# Side-chain swaps in a minibinder against a DUF5655 protein

The target is a DUF5655 domain-containing protein from Sphingobacteriaceae.

Target sequence: MKDRVIKNDWRTFDMPELCEVAKMNRALSKEEYQLLVCGFKPRDMDDRWFLYVQNDWVFLHRSWTGHCIFKLKLEVSSDNVILTDIHINRDSDQYRSVNLEADKDEVNSILTSLLGLIRSSFC

Starting binder sequence: SRRSREERRRERLRRFEELREALLELLERANGEDERLREFFEHFERVRRKYERNPDAISDKEFEGLMEDVEFLITFFAKELSQ

Modelled complex:
Amino acid sequence: MKDRVIKNDWRTFDMPELCEVAKMNRALSKEEYQLLVCGFKPRDMDDRWFLYVQNDWVFLHRSWTGHCIFKLKLEVSSDNVILTDIHINRDSDQYRSVNLEADKDEVNSILTSLLGLIRSSFC
Amino acid sequence: SRRSREERRRERLRRFEELREALLELLERANGEDERLREFFEHFERVRRKYERNPDAISDKEFEGLMEDVEFLITFFAKELSQ
Repeated sequence: MKDRVIKNDWRTFDMPELCEVAKMNRALSKEEYQLLVCGFKPRDMDDRWFLYVQNDWVFLHRSWTGHCIFKLKLEVSSDNVILTDIHINRDSDQYRSVNLEADKDEVNSILTSLLGLIRSSFC
Repeated sequence: SRRSREERRRERLRRFEELREALLELLERANGEDERLREFFEHFERVRRKYERNPDAISDKEFEGLMEDVEFLITFFAKELSQ
């Protein structure tokens, strides 16, 4: 059984108070949810994201800086798993993007890529 | 096109060289006394050589994110050395 990644597996800094909150509403399959809660620890410095899940939140940190760029609220029901809200770092000394829709696209791309990598670690 | 691809490659080389120069300046200011800065420089060099040798291994978007992170760390170390 593969151990779950936790916050202290990487050097991290918390999401700053200067952040933007928006709706995300990305549905996850049961398989995707099971993979996501395993988390992702960078294998080397080419992996630029550290991901862990804690208390129904998904945290995405840039691996080089440790800055929390995104965090997403998980809502788990008997029939559904949904990432409902996204919190986005808006401290320009940590993250330069200011475009909400581009950030949502970026998060979706990151999640898809990381889920693929997590899945491959079990094969 | 080959010209567009070659121009992109040269621009990335220039950006890596600019950041490398900034890091070398910080290393000189630290007089070899900052282990974290030294380790960061070694990581930067390994990543720079990898992507200069194989530019197709990183997308434009991922490359910009990498440059952003390096610049934030340069700023961090510059502030640390000024205190």

Every structure and outcome here is a computed prediction, and none has been tested in the laboratory.

1. What happens when F40Y adds a hydroxyl to a ring on the binder's second helix? Prediction: The mutant scores above the starting design. Phe40 already rests against the target's Trp64, and Tyr40 keeps that contact while adding a hydrogen bond to the Trp64 backbone, a plausible source of the gain. Farther along the helix, the binder's Tyr51 picks up a hydrogen bond to target Asp46. This mutant becomes the parent sequence, the design on which further swaps are made.

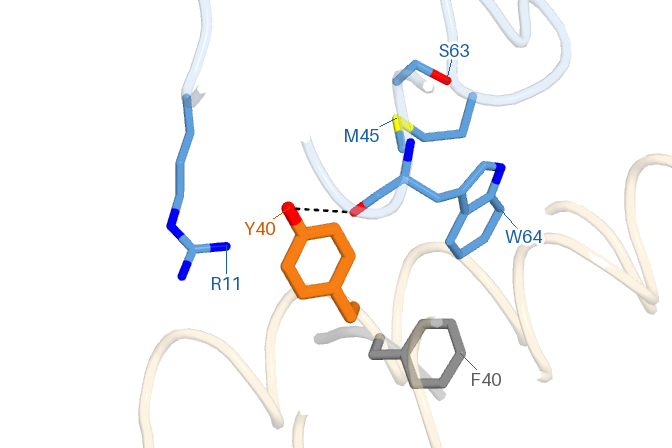
F40Y, with the old side chain in gray, the new one in orange and target residues Arg11, Met45, Ser63 and Trp64 in blue. These views use one predicted model apiece and draw its polar contacts as dashes; only those that persist from model to model count as bonds in the text.

2. How does the binder fare with F44Y+Y51E+E68R, spread over its second and third helices? Prediction: It scores far below the parent sequence and cannot be placed reliably on the target. In the parent, Phe44 touches target Trp64, Tyr51 hydrogen-bonds to target Asp46, and Glu68 forms a salt bridge with target Arg96. The swaps would set acid beside acid and arginine beside arginine, so repulsion is a reasonable guess, though no single swap can be blamed.

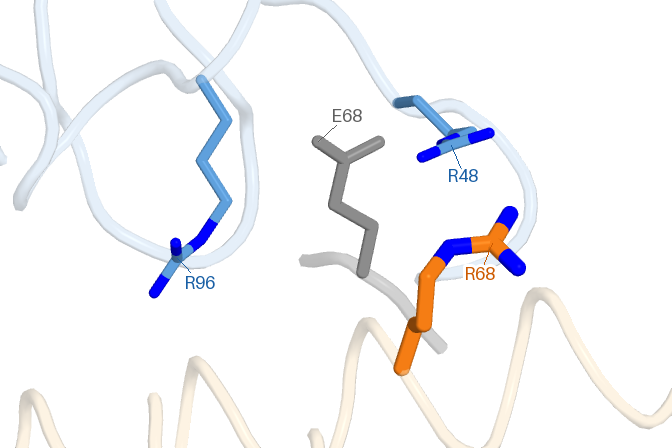
E68R, shown with the target's Arg48 and Arg96.

3. What does Y51D do on its own? Prediction: The mutant is expected to bind far more weakly. Tyr51 offers both a ring and a hydrogen bond to the target's Asp46, whereas the short Asp51 finds no lasting partner. The cost probably combines those lost contacts with the arrival of a negative charge near an acidic target residue.

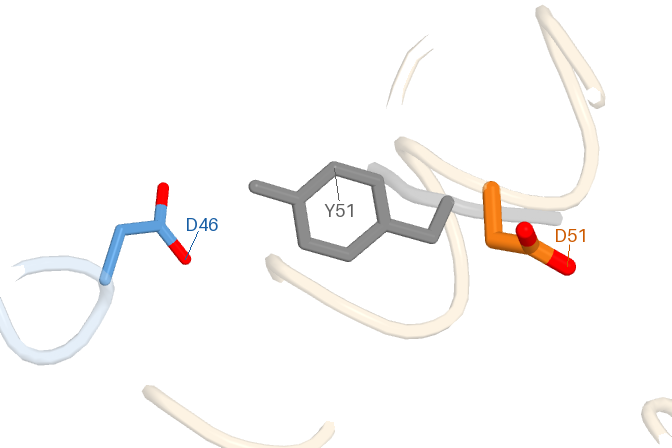
Y51D, shown with the target's Asp46.

4. Suppose two rings are removed and an acid is lengthened, in F44L+D69E+F76A: what follows? Prediction: This mutant scores far below the parent sequence. Leu44 loses the contact with target Trp64, and Ala76, on the third helix, no longer reaches target Arg11 and Phe13. Glu69 preserves the salt bridges that Asp69 makes to target Arg48 and Arg62. Suspicion therefore falls on the missing rings, although the longer acid is not cleared.

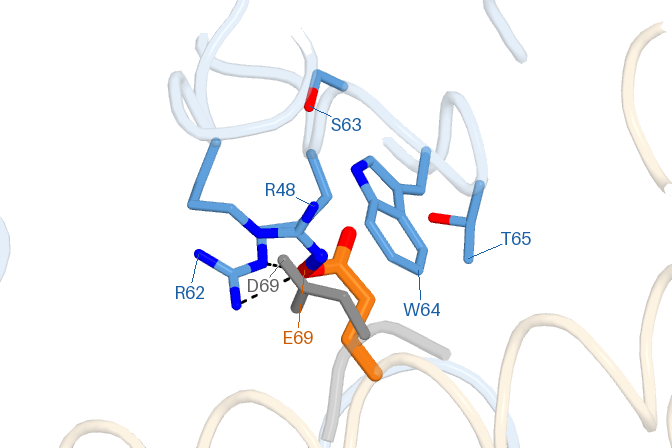
D69E among target residues Arg48, Arg62, Ser63, Trp64 and Thr65.

5. Where does Y40F+F44Y+K50Q+G65A land? Prediction: It scores below the parent sequence. Phe40 gives up the hydrogen bond to the backbone of target Trp64, Tyr44 loses steady contact with that same residue, and neutral Gln50 cannot keep the salt bridge to target Asp46. On the third helix, Ala65 leans against target Arg48, where glycine makes a backbone hydrogen bond. Any of these changes could contribute.

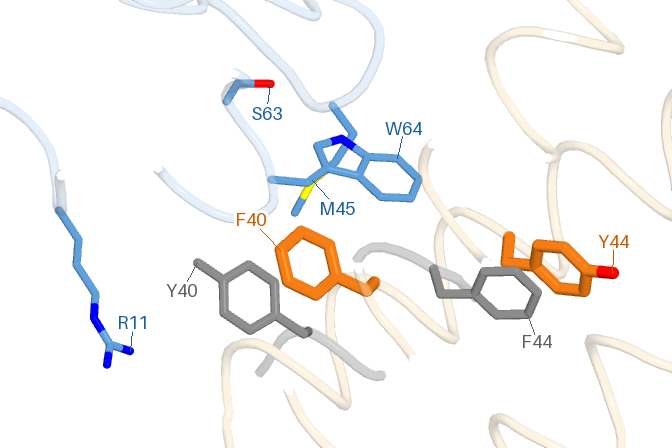
Y40F and F44Y, with target residues Arg11, Met45, Ser63 and Trp64.

6. What comes of trimming a valine on the third helix with V70A? Prediction: The mutant scores about level with the parent sequence, which stays in place. Ala70 no longer reaches target Trp64, and the binder's Tyr40, Lys50 and Tyr51 lose their polar links to the target. New contacts may compensate: binder Arg36 meets Trp64, while binder Arg46 and Glu68 form salt bridges with target Asp46 and Arg48, respectively. A residue can touch the target and still be replaceable.

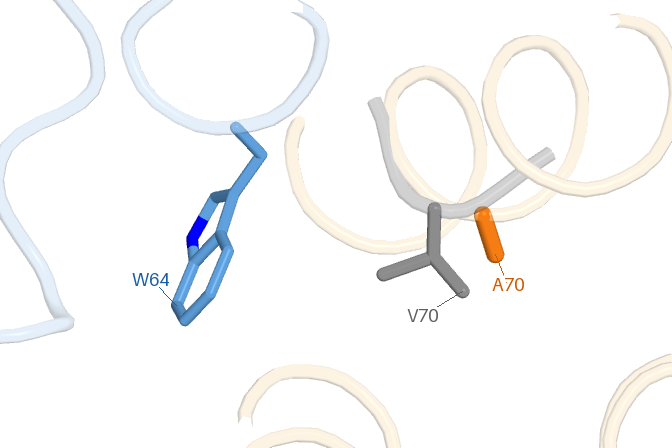
V70A, shown with the target's Trp64.

7. What if the third helix is resurfaced with K61Y+G65W+L66M+E68M? Prediction: Modelled binding is about unchanged, and the swaps are not carried forward. The binder shifts on the target, and Tyr61 replaces a salt bridge to target Glu106 with hydrogen bonds to that residue and Trp49. Trp65 spreads across target Trp49, Arg62, Ile69 and Tyr95, while Met66 meets target Trp64 and Met68 lies against target Tyr95 and Arg96. The added surface may only offset what is lost, including the salt bridges of binder Lys50 and Glu68.

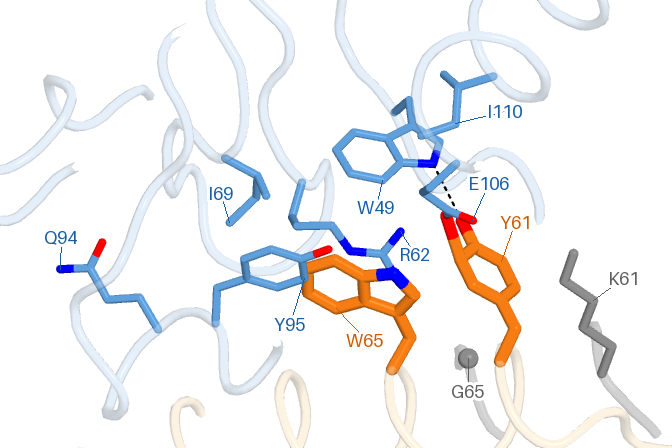
G65W and K61Y, with target residues including Trp49, Arg62, Ile69, Tyr95 and Glu106.

8. How does R36M+F44Y+K50L+E68I, which turns three charged side chains hydrophobic, compare? Prediction: It scores far below the parent sequence, and no dependable bound arrangement emerges. Leu50 and Ile68 cannot form the parent's salt bridges to target Asp46 and Arg96. Met36 removes a positive charge near target Arg11, which ought to help, but any benefit is hidden. F44Y has now appeared in several unfavorable combinations, though never alone.

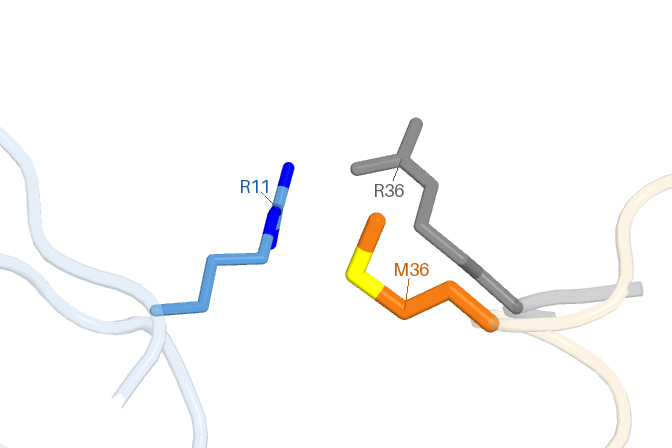
R36M with the target's Arg11, the mutant being overlaid on the parent's pose.

9. What should we expect from Y51H+E68Q+F72V+K79P? Prediction: The mutant is expected to bind much more weakly, and its position on the target is uncertain. In the parent sequence, Phe72 lies along the target loop from Asp93 to Arg96, with Lys79 and Glu68 forming salt bridges at either end. These swaps shrink that cover, remove both charges and replace the tyrosine facing target Asp46. Proline may also distort the end of the third helix.

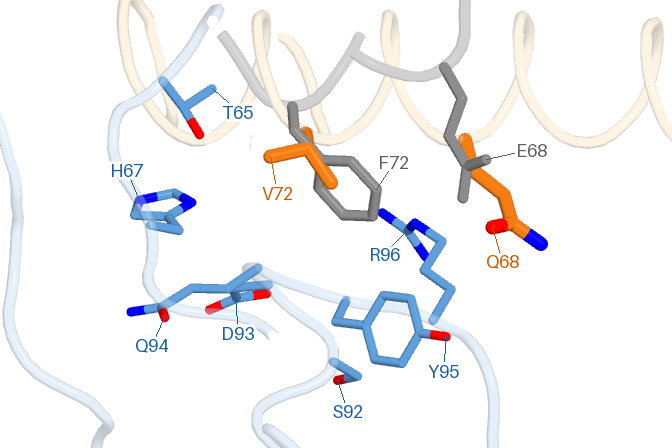
F72V and E68Q, with target Thr65, His67 and the stretch from Ser92 to Arg96.

10. What is the effect of G65A+D69E+T75D, all on the third helix? Prediction: The result falls far below the parent sequence. Ala65 only grazes target Arg48 and Arg62, and Asp75, like the threonine before it, has no regular partner. Glu69 gains hydrogen bonds to the target backbone from Ser63 to Thr65 but loses the salt bridge to Arg62. Binder Lys50 and Tyr51 also lose their bonds to target Asp46, so the losses seem to outweigh the gains.

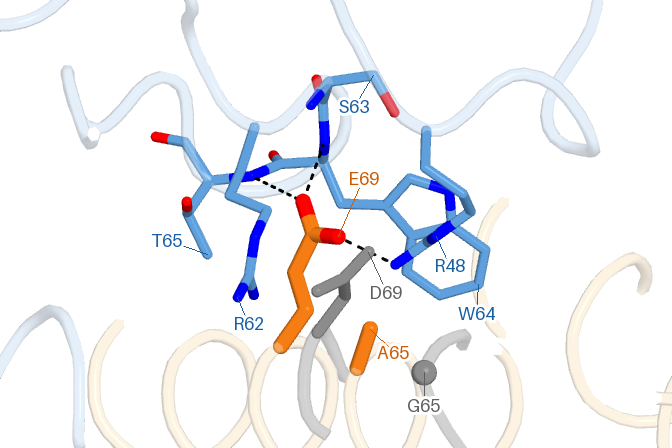
D69E and G65A, with target Arg48 and the stretch from Arg62 to Thr65.

11. What happens when E71Y puts a ring in place of an acid on the third helix? Prediction: The mutant is expected to bind more weakly. Glu71 forms a salt bridge with the target's Arg96, which Tyr71 merely brushes. Aromatic rings can stack against arginine, but this position appears better served by an opposite charge.

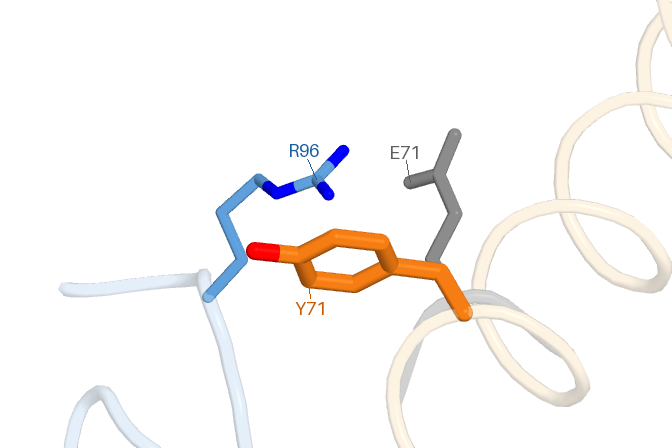
E71Y, shown with the target's Arg96.

12. How do the hydrophobic replacements Y40F+F72I+L73M turn out? Prediction: Together they score far below the parent sequence. Phe40 again lacks the hydrogen bond to the backbone of target Trp64, and Ile72 touches only Gln94 of the target loop that Phe72 covers. Met73 keeps contact with target Trp64 and adds Thr65, so the other two swaps are the likelier causes. Binder Glu68 also loses its salt bridge to target Arg96.

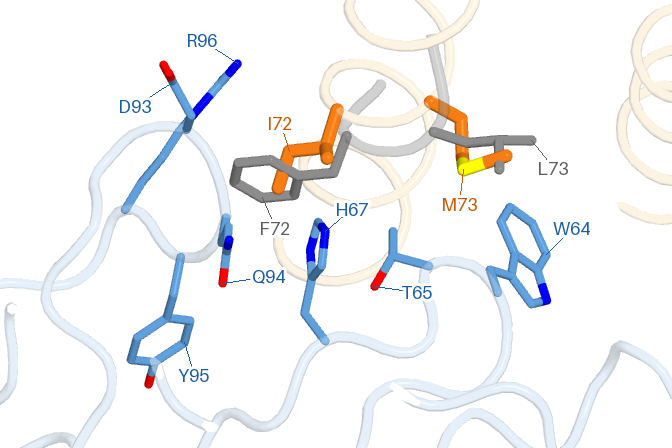
F72I and L73M, with target Trp64, Thr65, His67 and Asp93 to Arg96.

13. Where does R3M+G65D+T75I leave the binder? Prediction: It is expected to bind more tightly, and this mutant becomes the parent sequence. Asp65 keeps glycine's backbone hydrogen bond to target Arg48 and adds a salt bridge to target Arg62, despite lying near the target's acidic Glu106. Position 3, on the first helix, and position 75 make no lasting target contact before or after. Asp65 is the most visible explanation, but it is not tested alone.

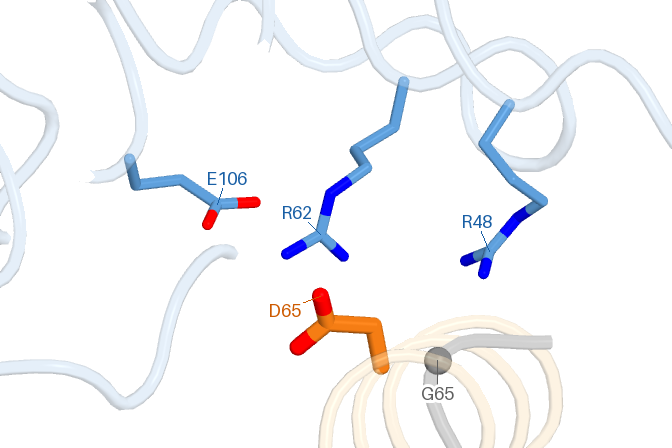
G65D, with target residues Arg48, Arg62 and Glu106.

14. What does the single swap F72E do to this parent sequence? Prediction: The mutant scores far below it. Glu72 gains a salt bridge to target Arg62, but along the target loop from Asp93 to Arg96 it touches only Gln94. Binder Phe44 also leaves target Trp64, and Tyr51 loses its hydrogen bond to target Asp46. In this setting, the new charge pair apparently cannot repay the loss of the ring.

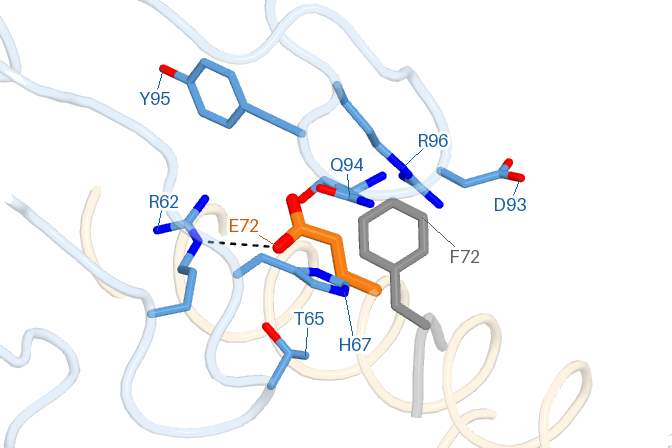
F72E, with target Arg62, Thr65, His67 and Asp93 to Arg96.

15. And what of R36E+K50R+L66R+F72E? Prediction: This mutant scores above the parent sequence and takes its place. The binder settles into a shifted position, with Glu36 forming a salt bridge to target Arg11, where Arg36 faces a like charge. Arg50 drops out of steady contact with target Asp46, but Arg66 trades leucine's packing against target Arg48 and Trp64 for a salt bridge to Asp46 and a hydrogen bond to its backbone. Glu72 again pairs with target Arg62. Since F72E alone is so costly, its companions must either outweigh it or create a setting that suits it; which of them matters most is unresolved.

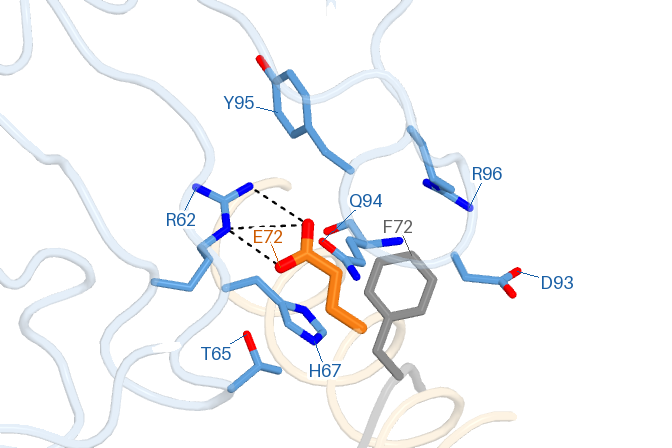
F72E within the combined mutant, with target Arg62, Thr65, His67 and Asp93 to Arg96.

16. How does this parent sequence respond to E68W? Prediction: The mutant is expected to bind far more weakly and is not kept. Glu68 now forms salt bridges with the target's Arg48 and Arg62, whereas Trp68 lies against target Arg96 and Ser97. The large ring seems a poor exchange for that pairing. Mutant 7 tolerates an uncharged Met68, but it has other swaps and a parent whose Glu68 pairs with Arg96 instead.

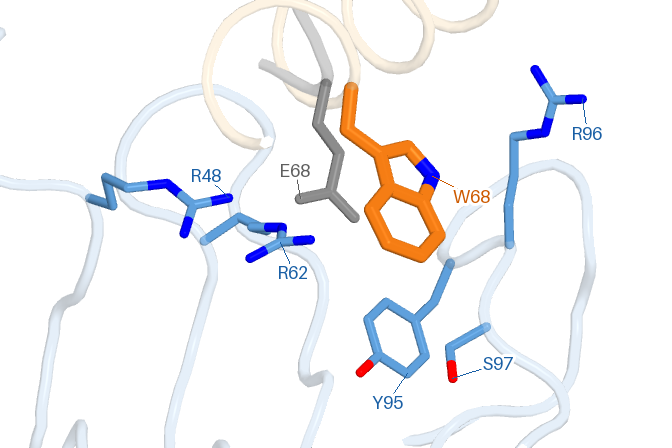
E68W, with target residues Arg48, Arg62, Tyr95, Arg96 and Ser97.

The best design overall is mutant 15, which carries R3M+R36E+F40Y+K50R+G65D+L66R+F72E+T75I relative to the start. It scores far above the starting design, and its interface is predicted with confidence.

Final binder sequence: SRMSREERRRERLRRFEELREALLELLERANGEDEELREYFEHFERVRRRYERNPDAISDKEFEDRMEDVEELIIFFAKELSQ

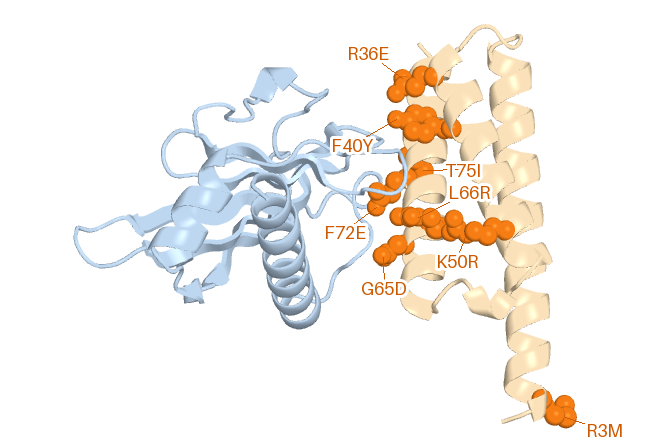
The final complex, with the target in pale blue, the binder in pale orange and side chains that differ from the start as orange spheres.

What, then, does this target want from a binder? The predictions favor a snug surround for its loop residue Trp64, supplied by binder Tyr40, His43, Val70 and Leu73. Tyrosine is preferred to phenylalanine at position 40, probably because it can also bond to the target backbone, while Val70 tolerates trimming. The ring of binder Phe76 covers target Arg11, Phe13 and Thr65.

Around this core, the predictions favor complementary charges. Acids at binder positions 65, 68, 69 and 72 meet target Arg48 and Arg62, and those at 71 and 36 meet target Arg96 and Arg11, respectively. The binder's basic Arg66, Lys61 and Lys79 pair in turn with target Asp46, Glu106 and Asp93.

The clearest swaps to avoid, each predicted to weaken binding by itself, are aspartate at binder position 51, tryptophan at 68 and tyrosine at 71. F44Y and D69E are suspect, but appear only in combinations. Position 72 depends on context: replacing its phenylalanine goes with much weaker predicted binding except when glutamate arrives together with R36E+K50R+L66R, so a swap is best judged in the sequence that will carry it.